Engineer: The target is a bacterial HTH marR-type domain-containing protein: MGWGAVLRGHLDTQLRNIGLTTPQYSVLAGLEFSAGLSSAELARRAFVTPQTMQSIIATLERDGLIRRTAHPVHGRVLTTELTPDGRSALRAAHEIVAEAETLTRNAVAPNDPEIIYAALLRIAEAMR

The starting nanobody, numbered sequentially, is: DVQLVESGGGLVQAGGSLRLSCAASGFTISSEAMYWGRQAPGKGREWVSGILEVAGRKYYADSVKGRFTISRDNAKNTLYLQMNNLKPEDTALYYCARNRDDDEFSFYWGQGTQVTVSS

The two are predicted to dock like this:
Amino acid sequence: MGWGAVLRGHLDTQLRNIGLTTPQYSVLAGLEFSAGLSSAELARRAFVTPQTMQSIIATLERDGLIRRTAHPVHGRVLTTELTPDGRSALRAAHEIVAEAETLTRNAVAPNDPEIIYAALLRIAEAMR
Amino acid sequence: DVQLVESGGGLVQAGGSLRLSCAASGFTISSEAMYWGRQAPGKGREWVSGILEVAGRKYYADSVKGRFTISRDNAKNTLYLQMNNLKPEDTALYYCARNRDDDEFSFYWGQGTQVTVSS
């Protein structure tokens, strides 16, 4: 059905309104919890190729949302970290995601969203 | 005390212009990311525009790009949204919001100012 695409389209649209793509949001969110992640690890977590991740990182640096600095212990290693603008963008993105989760919960009420999700996963599996 | 006071809404004919203001007190507007959002009747809140704190980079929803301009006047501690070529679908309650880094609270939304665009 088309509802999953509608939700992703909504999230993509709201993230774009604050200057982010969904993969960019994934990178910023990953950096919130784990400093010093490699480009390869970031790519794996975001389900993109290393080449695509290189482009994402370049754009985020150009936009002032992340920076690369020398590792404080291992000076030959670069670490990637959020800037103040990056933290601000991430907080707005978290709010967008939280708003979308609330809309989804309200739309399926009084049903439990997790039961609906589990049912949809079973349907998708049956169609493989 | 932190305050955000929106003003400048009203009734306007399609094709018209309005300038929304968000007067800030209790903090320095240039030291924070600032945003405009809107909520039309029966719809969820839409993020409309933002301006980041350090680089001042501006962002716009595709539906308003080229028609709306976000800006701030640091001397007056005020955020603006210049809205040109207004359309009936721009009718909404418009909110300004601030992004804070100093605790786990990330956003405050004002009470909003109503914009109504008649066809």

Analyst: All structures and binding outcomes here are computed predictions, untested by experiment.

Engineer: What happens with L52F in the nanobody's CDR2, plus E104G and S106G in CDR3?

Analyst: This design is predicted to bind worse than the start, which remains the baseline. Leu52 rests against target Asp85, Glu104 grazes target Arg91, and Ser106 has no stable contact. The variant has no reliable pose, so the cause is uncertain: phenylalanine may fit poorly, or the glycines may loosen CDR3.

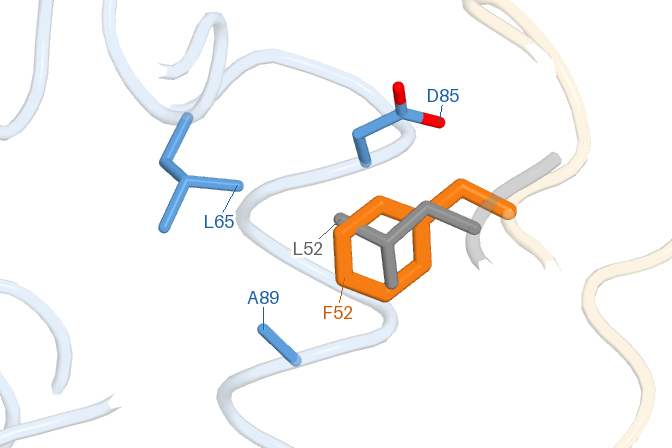
L52F is shown with target Leu65, Asp85 and Ala89, with the old side chain gray, the new one orange and target residues blue. These views use one predicted model apiece and draw its polar contacts as dashes; the text goes by what most predictions agree on, which may be fewer bonds.

Engineer: How about E32Y in CDR1, R57L in CDR2 and D103S in CDR3?

Analyst: The predicted effect is negative. Of these binder residues, only Arg57 has a steady partner, forming a salt bridge with target Asp63. Leucine cannot pair with that charge, a plausible cause, though the changes come together and the new binding mode is unclear.

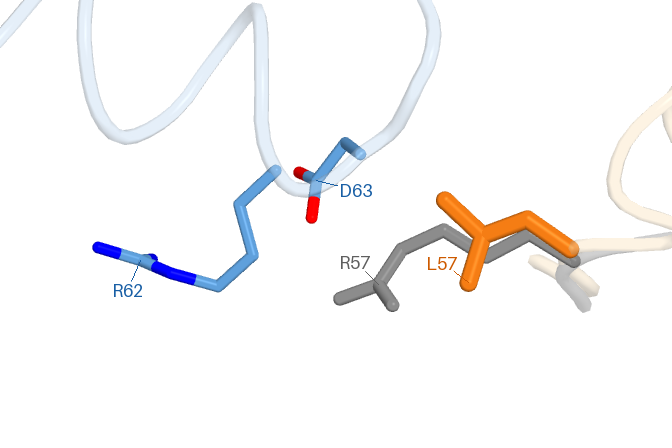
R57L is shown with target Arg62 and Asp63.

Engineer: And E53A alone, in CDR2?

Analyst: It is predicted to be deleterious. Glu53 makes a backbone hydrogen bond with target Asp85 and a hydrogen bond to target Ser88. Alanine removes a negative charge near Asp85, yet gives no dependable pose, suggesting that the Ser88 bond outweighs the repulsion.

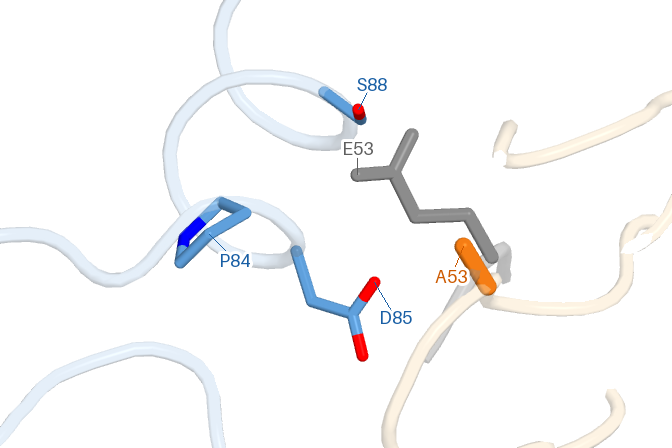
E53A appears with target Pro84, Asp85 and Ser88.

Engineer: What if R57S is paired with F107V in CDR3?

Analyst: The pair is predicted to bind worse. Serine cannot keep the salt bridge to target Asp63, and valine offers less surface than the Phe107 ring, which lies against target Arg91, Ala92 and Glu95. Either loss could matter, and the new contacts are unresolved.

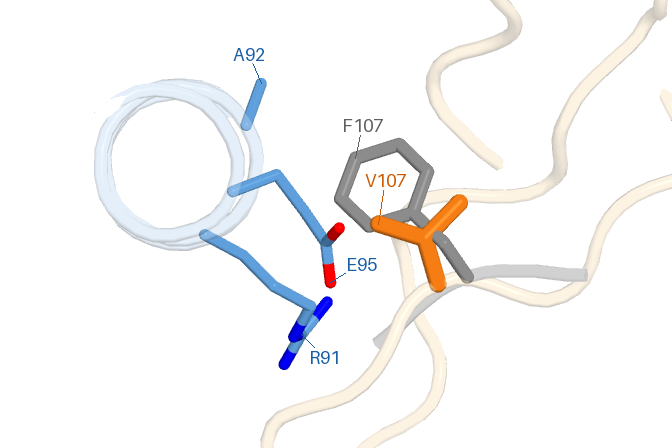
F107V is drawn with target Arg91, Ala92 and Glu95.

Engineer: What does E32Y do alongside A55T in CDR2?

Analyst: This design is predicted to bind better and becomes the baseline. Thr55 keeps alanine's backbone hydrogen bond with target Asp85 and adds another through its hydroxyl, a good partner for a carboxylate. Binder position 32 has no steady contact before or after, so threonine is the likelier contributor, though it is not isolated.

Elsewhere, framework Arg45 gains a salt bridge to target Glu95 and contacts with Glu99. Binder Tyr35 leaves target Ile18, and binder Trp47 loses backbone hydrogen bonds with target Gln14 and Asn17.

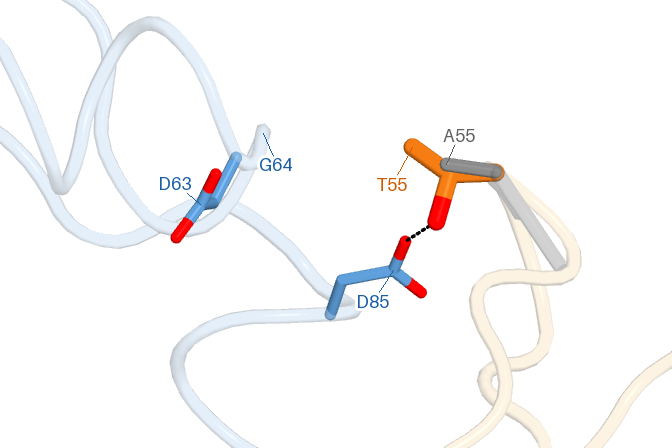
A55T is shown with target Asp63, Gly64 and Asp85.

Engineer: From that baseline, how does L52N fare?

Analyst: It is predicted to bind far worse. Leu52 sits against target Asp85, and the similarly sized but polar asparagine yields no convincing placement. The position may need leucine's nonpolar shape, despite its charged neighbor.

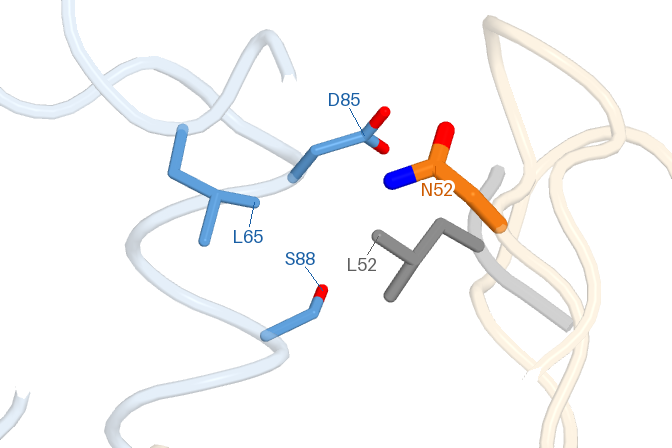
L52N is overlaid on the baseline pose with target Leu65, Asp85 and Ser88.

Engineer: What about A33I and Y35N in CDR1, with L52Q?

Analyst: Together they are predicted to be severely damaging. In the baseline, Ala33 only brushes target Ser88, while Tyr35 hydrogen-bonds to that residue's backbone and leans on target Ala92. Losing the ring, making position 52 polar or crowding position 33 could each contribute, but there is no reliable pose to distinguish them.

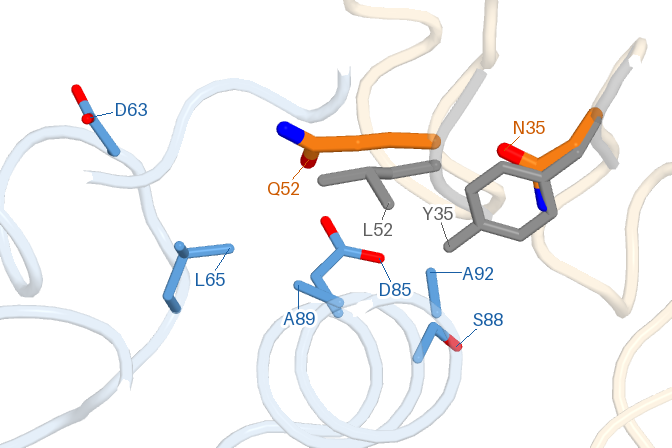
Y35N and L52Q are overlaid on the baseline pose with target Asp63, Leu65, Asp85, Ser88, Ala89 and Ala92.

Engineer: And F105V with F107E, both in CDR3?

Analyst: The predicted effect is strongly negative. Phe105 contacts the target's Glu32 and His94, and Phe107 covers its Arg91 and Ala92. The variant cannot be placed with confidence, perhaps because both rings are gone and a new negative charge would lie near target Glu95.

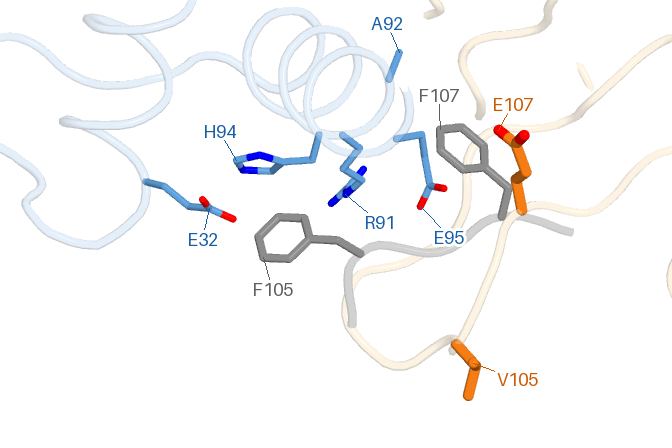
F107E and F105V appear with target Glu32, Arg91, Ala92, His94 and Glu95.

Engineer: What does D103G do by itself in CDR3?

Analyst: It is predicted to be beneficial and joins the baseline. Neither aspartate nor glycine steadily touches the target, so local contacts do not explain this; altered loop flexibility or charge might. Binder Tyr35 regains target Ile18 while losing its bond to Ser88, and binder Trp47 recovers its backbone bonds with target Gln14 and Asn17. Binder Arg45 gives up its salt bridge to target Glu95 and its backbone bond with Glu99.

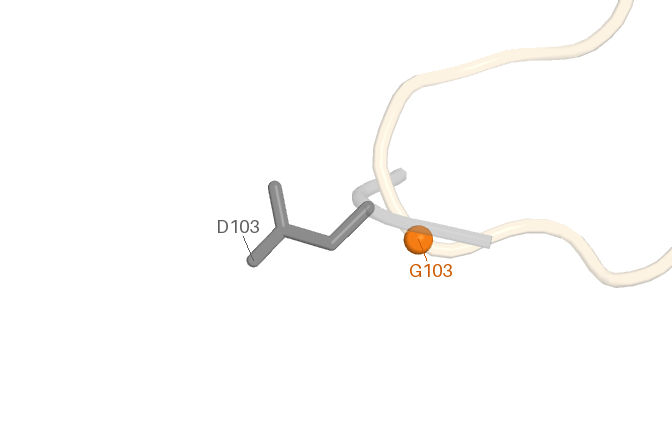
D103G is shown with no target residue close enough to draw.

Engineer: How does N99Y in CDR3 compare?

Analyst: It is predicted to bind worse. Asn99 hydrogen-bonds to target Ser88 and nestles against both Ser88 and Arg91, whereas tyrosine keeps only the Arg91 contact. Binder Asp102 also loses its salt bridge to Arg91, and binder Trp47 its packing against target Glu99. A compact polar side chain seems to suit this spot.

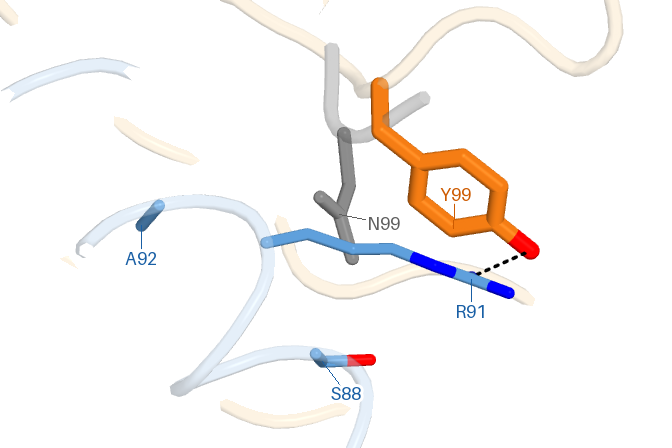
N99Y is drawn with target Ser88, Arg91 and Ala92.

Engineer: And N99R at the same position?

Analyst: That is predicted to be highly deleterious. It replaces the amide that bonds to target Ser88 with a long, positive side chain beside target Arg91, and no trustworthy pose emerges. Bulk may hurt both replacements, with charge repulsion adding to arginine's cost.

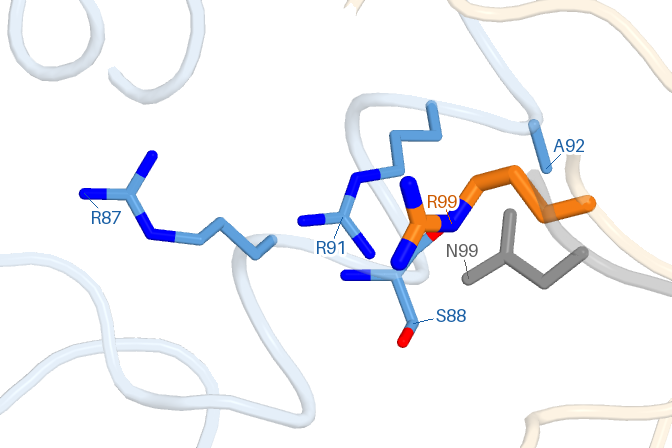
N99R is overlaid on the baseline pose with target Arg87, Ser88, Arg91 and Ala92.

Engineer: What comes of R57E and Y59V in CDR2, plus S106P?

Analyst: This design is predicted to bind far worse. Glutamate would face target Asp63 with a like charge where Arg57 forms a salt bridge, and valine lacks the Tyr59 ring that rests on target Ile18 and Gly19. Ser106 hardly reaches target Glu95, but proline could distort CDR3. Without a settled pose, these remain possibilities.

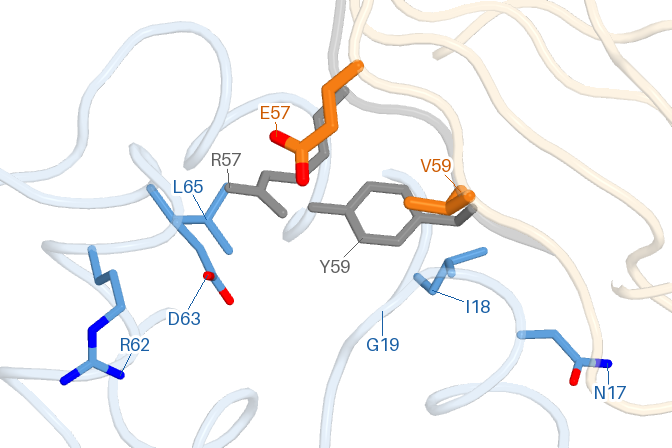
Y59V and R57E are overlaid on the baseline pose with target Asn17, Ile18, Gly19, Arg62, Asp63 and Leu65.

Engineer: How about L52H, with R100Y and D102Y in CDR3?

Analyst: The combination is predicted to be very damaging. Arg100 lies against target Arg91 and shares a backbone hydrogen bond with it despite their like charges, while Asp102 supplies a salt bridge. Tyrosines may disrupt that arrangement, and histidine may spoil Leu52's fit against target Asp85. The variant's own contacts are undetermined.

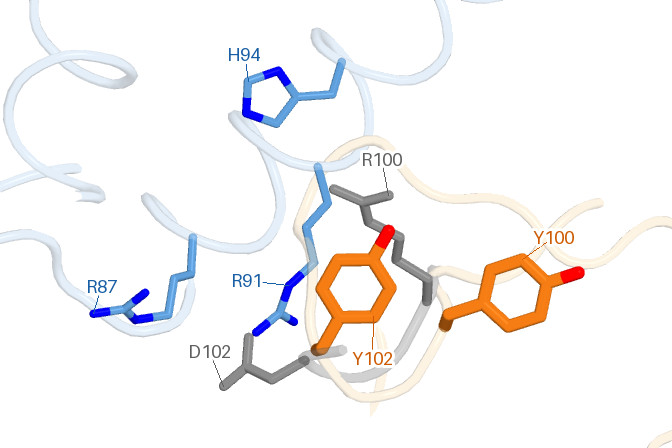
R100Y and D102Y are overlaid on the baseline pose with target Arg87, Arg91 and His94.

Engineer: What about T55S, Y59F and S106R together?

Analyst: They are predicted to be advantageous and are all kept. Ser55 preserves threonine's hydrogen bonds with target Asp85, and Phe59 covers target Ile18 and Gly19 as tyrosine does. Where Ser106 only skims target Glu95, the longer Arg106 forms a salt bridge with it and lies against both Glu95 and Ala98. Binder Phe107 gains a backbone hydrogen bond with Glu95, and framework Trp109 also bonds to it. This points to arginine, though no design tests it alone.

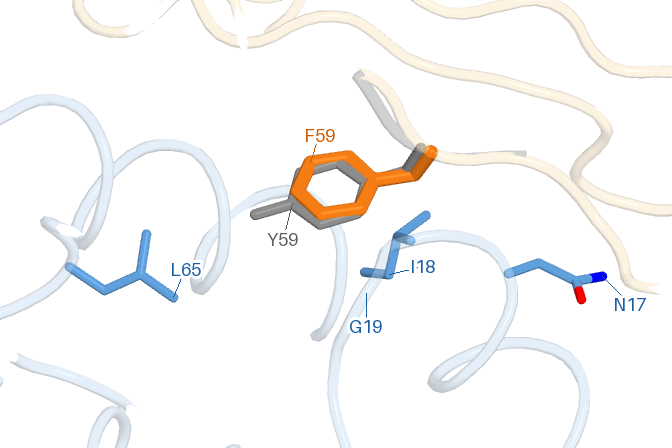
Y59F is shown with target Asn17, Ile18, Gly19 and Leu65.

Engineer: And R57Y with F105Y?

Analyst: The predicted effect is negative. Tyr57 has no lasting contact in place of the salt bridge to target Asp63, while position 105 just brushes target Glu95 with either ring. Binder Arg106 also loses its packing against target Glu95 and Ala98, and binder Arg45 a backbone bond with target Gln14. Losing Arg57 is the likelier cause, since every design replacing it falls behind, although always with other changes.

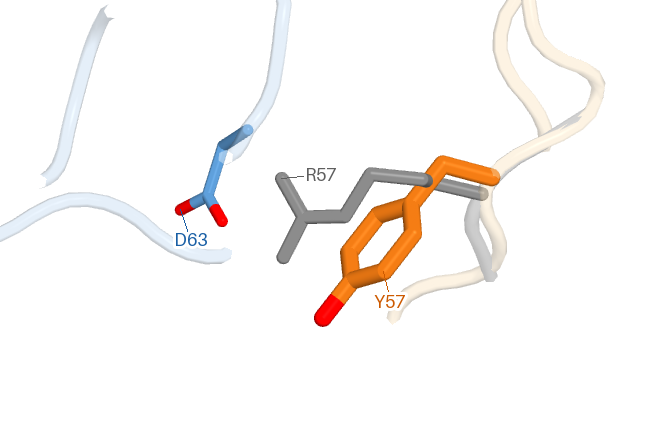
R57Y is shown with target Asp63.

Engineer: Which design is best overall?

Analyst: The one carrying E32Y, A55S, Y59F, D103G and S106R, which is predicted to bind far better than the start: DVQLVESGGGLVQAGGSLRLSCAASGFTISSYAMYWGRQAPGKGREWVSGILEVSGRKFYADSVKGRFTISRDNAKNTLYLQMNNLKPEDTALYYCARNRDDGEFRFYWGQGTQVTVSS

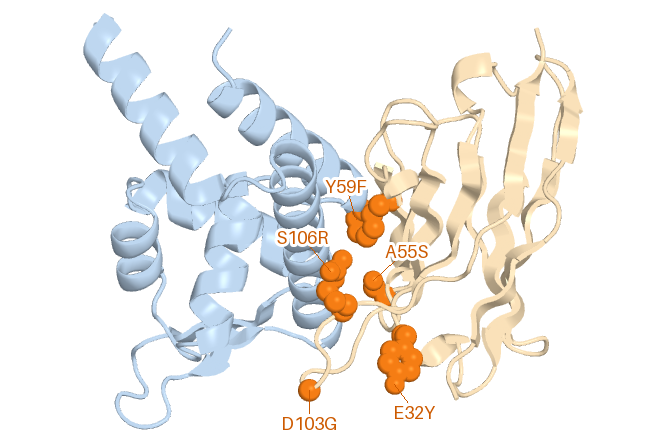
The final complex shows the target in pale blue and the binder in pale orange, with side chains that differ from the start as orange spheres.

Engineer: What does this target want from a binder?

Analyst: The predictions favor aromatic packing supported by matched charges. Binder Tyr35 and Trp47 cover target Ile18 and Ala92, a ring at 59 covers target Ile18 and Gly19, and Phe107 lies along target Arg91, Ala92 and Glu95. Binder Arg57, Arg106 and Asp102 pair with target Asp63, Glu95 and Arg91 respectively, while framework Arg45 and Asp62 pair with target Glu99 and Arg16.

Around target Asp85 and Ser88, the models favor a binder with leucine at 52, glutamate at 53, a small hydroxyl side chain at 55 and asparagine at 99. They disfavor a polar replacement at 52, alanine at 53 and bulky residues at 99. Combined changes also argue, less directly, against removing the positive charge at 57 or the rings at 35, 59 and 107.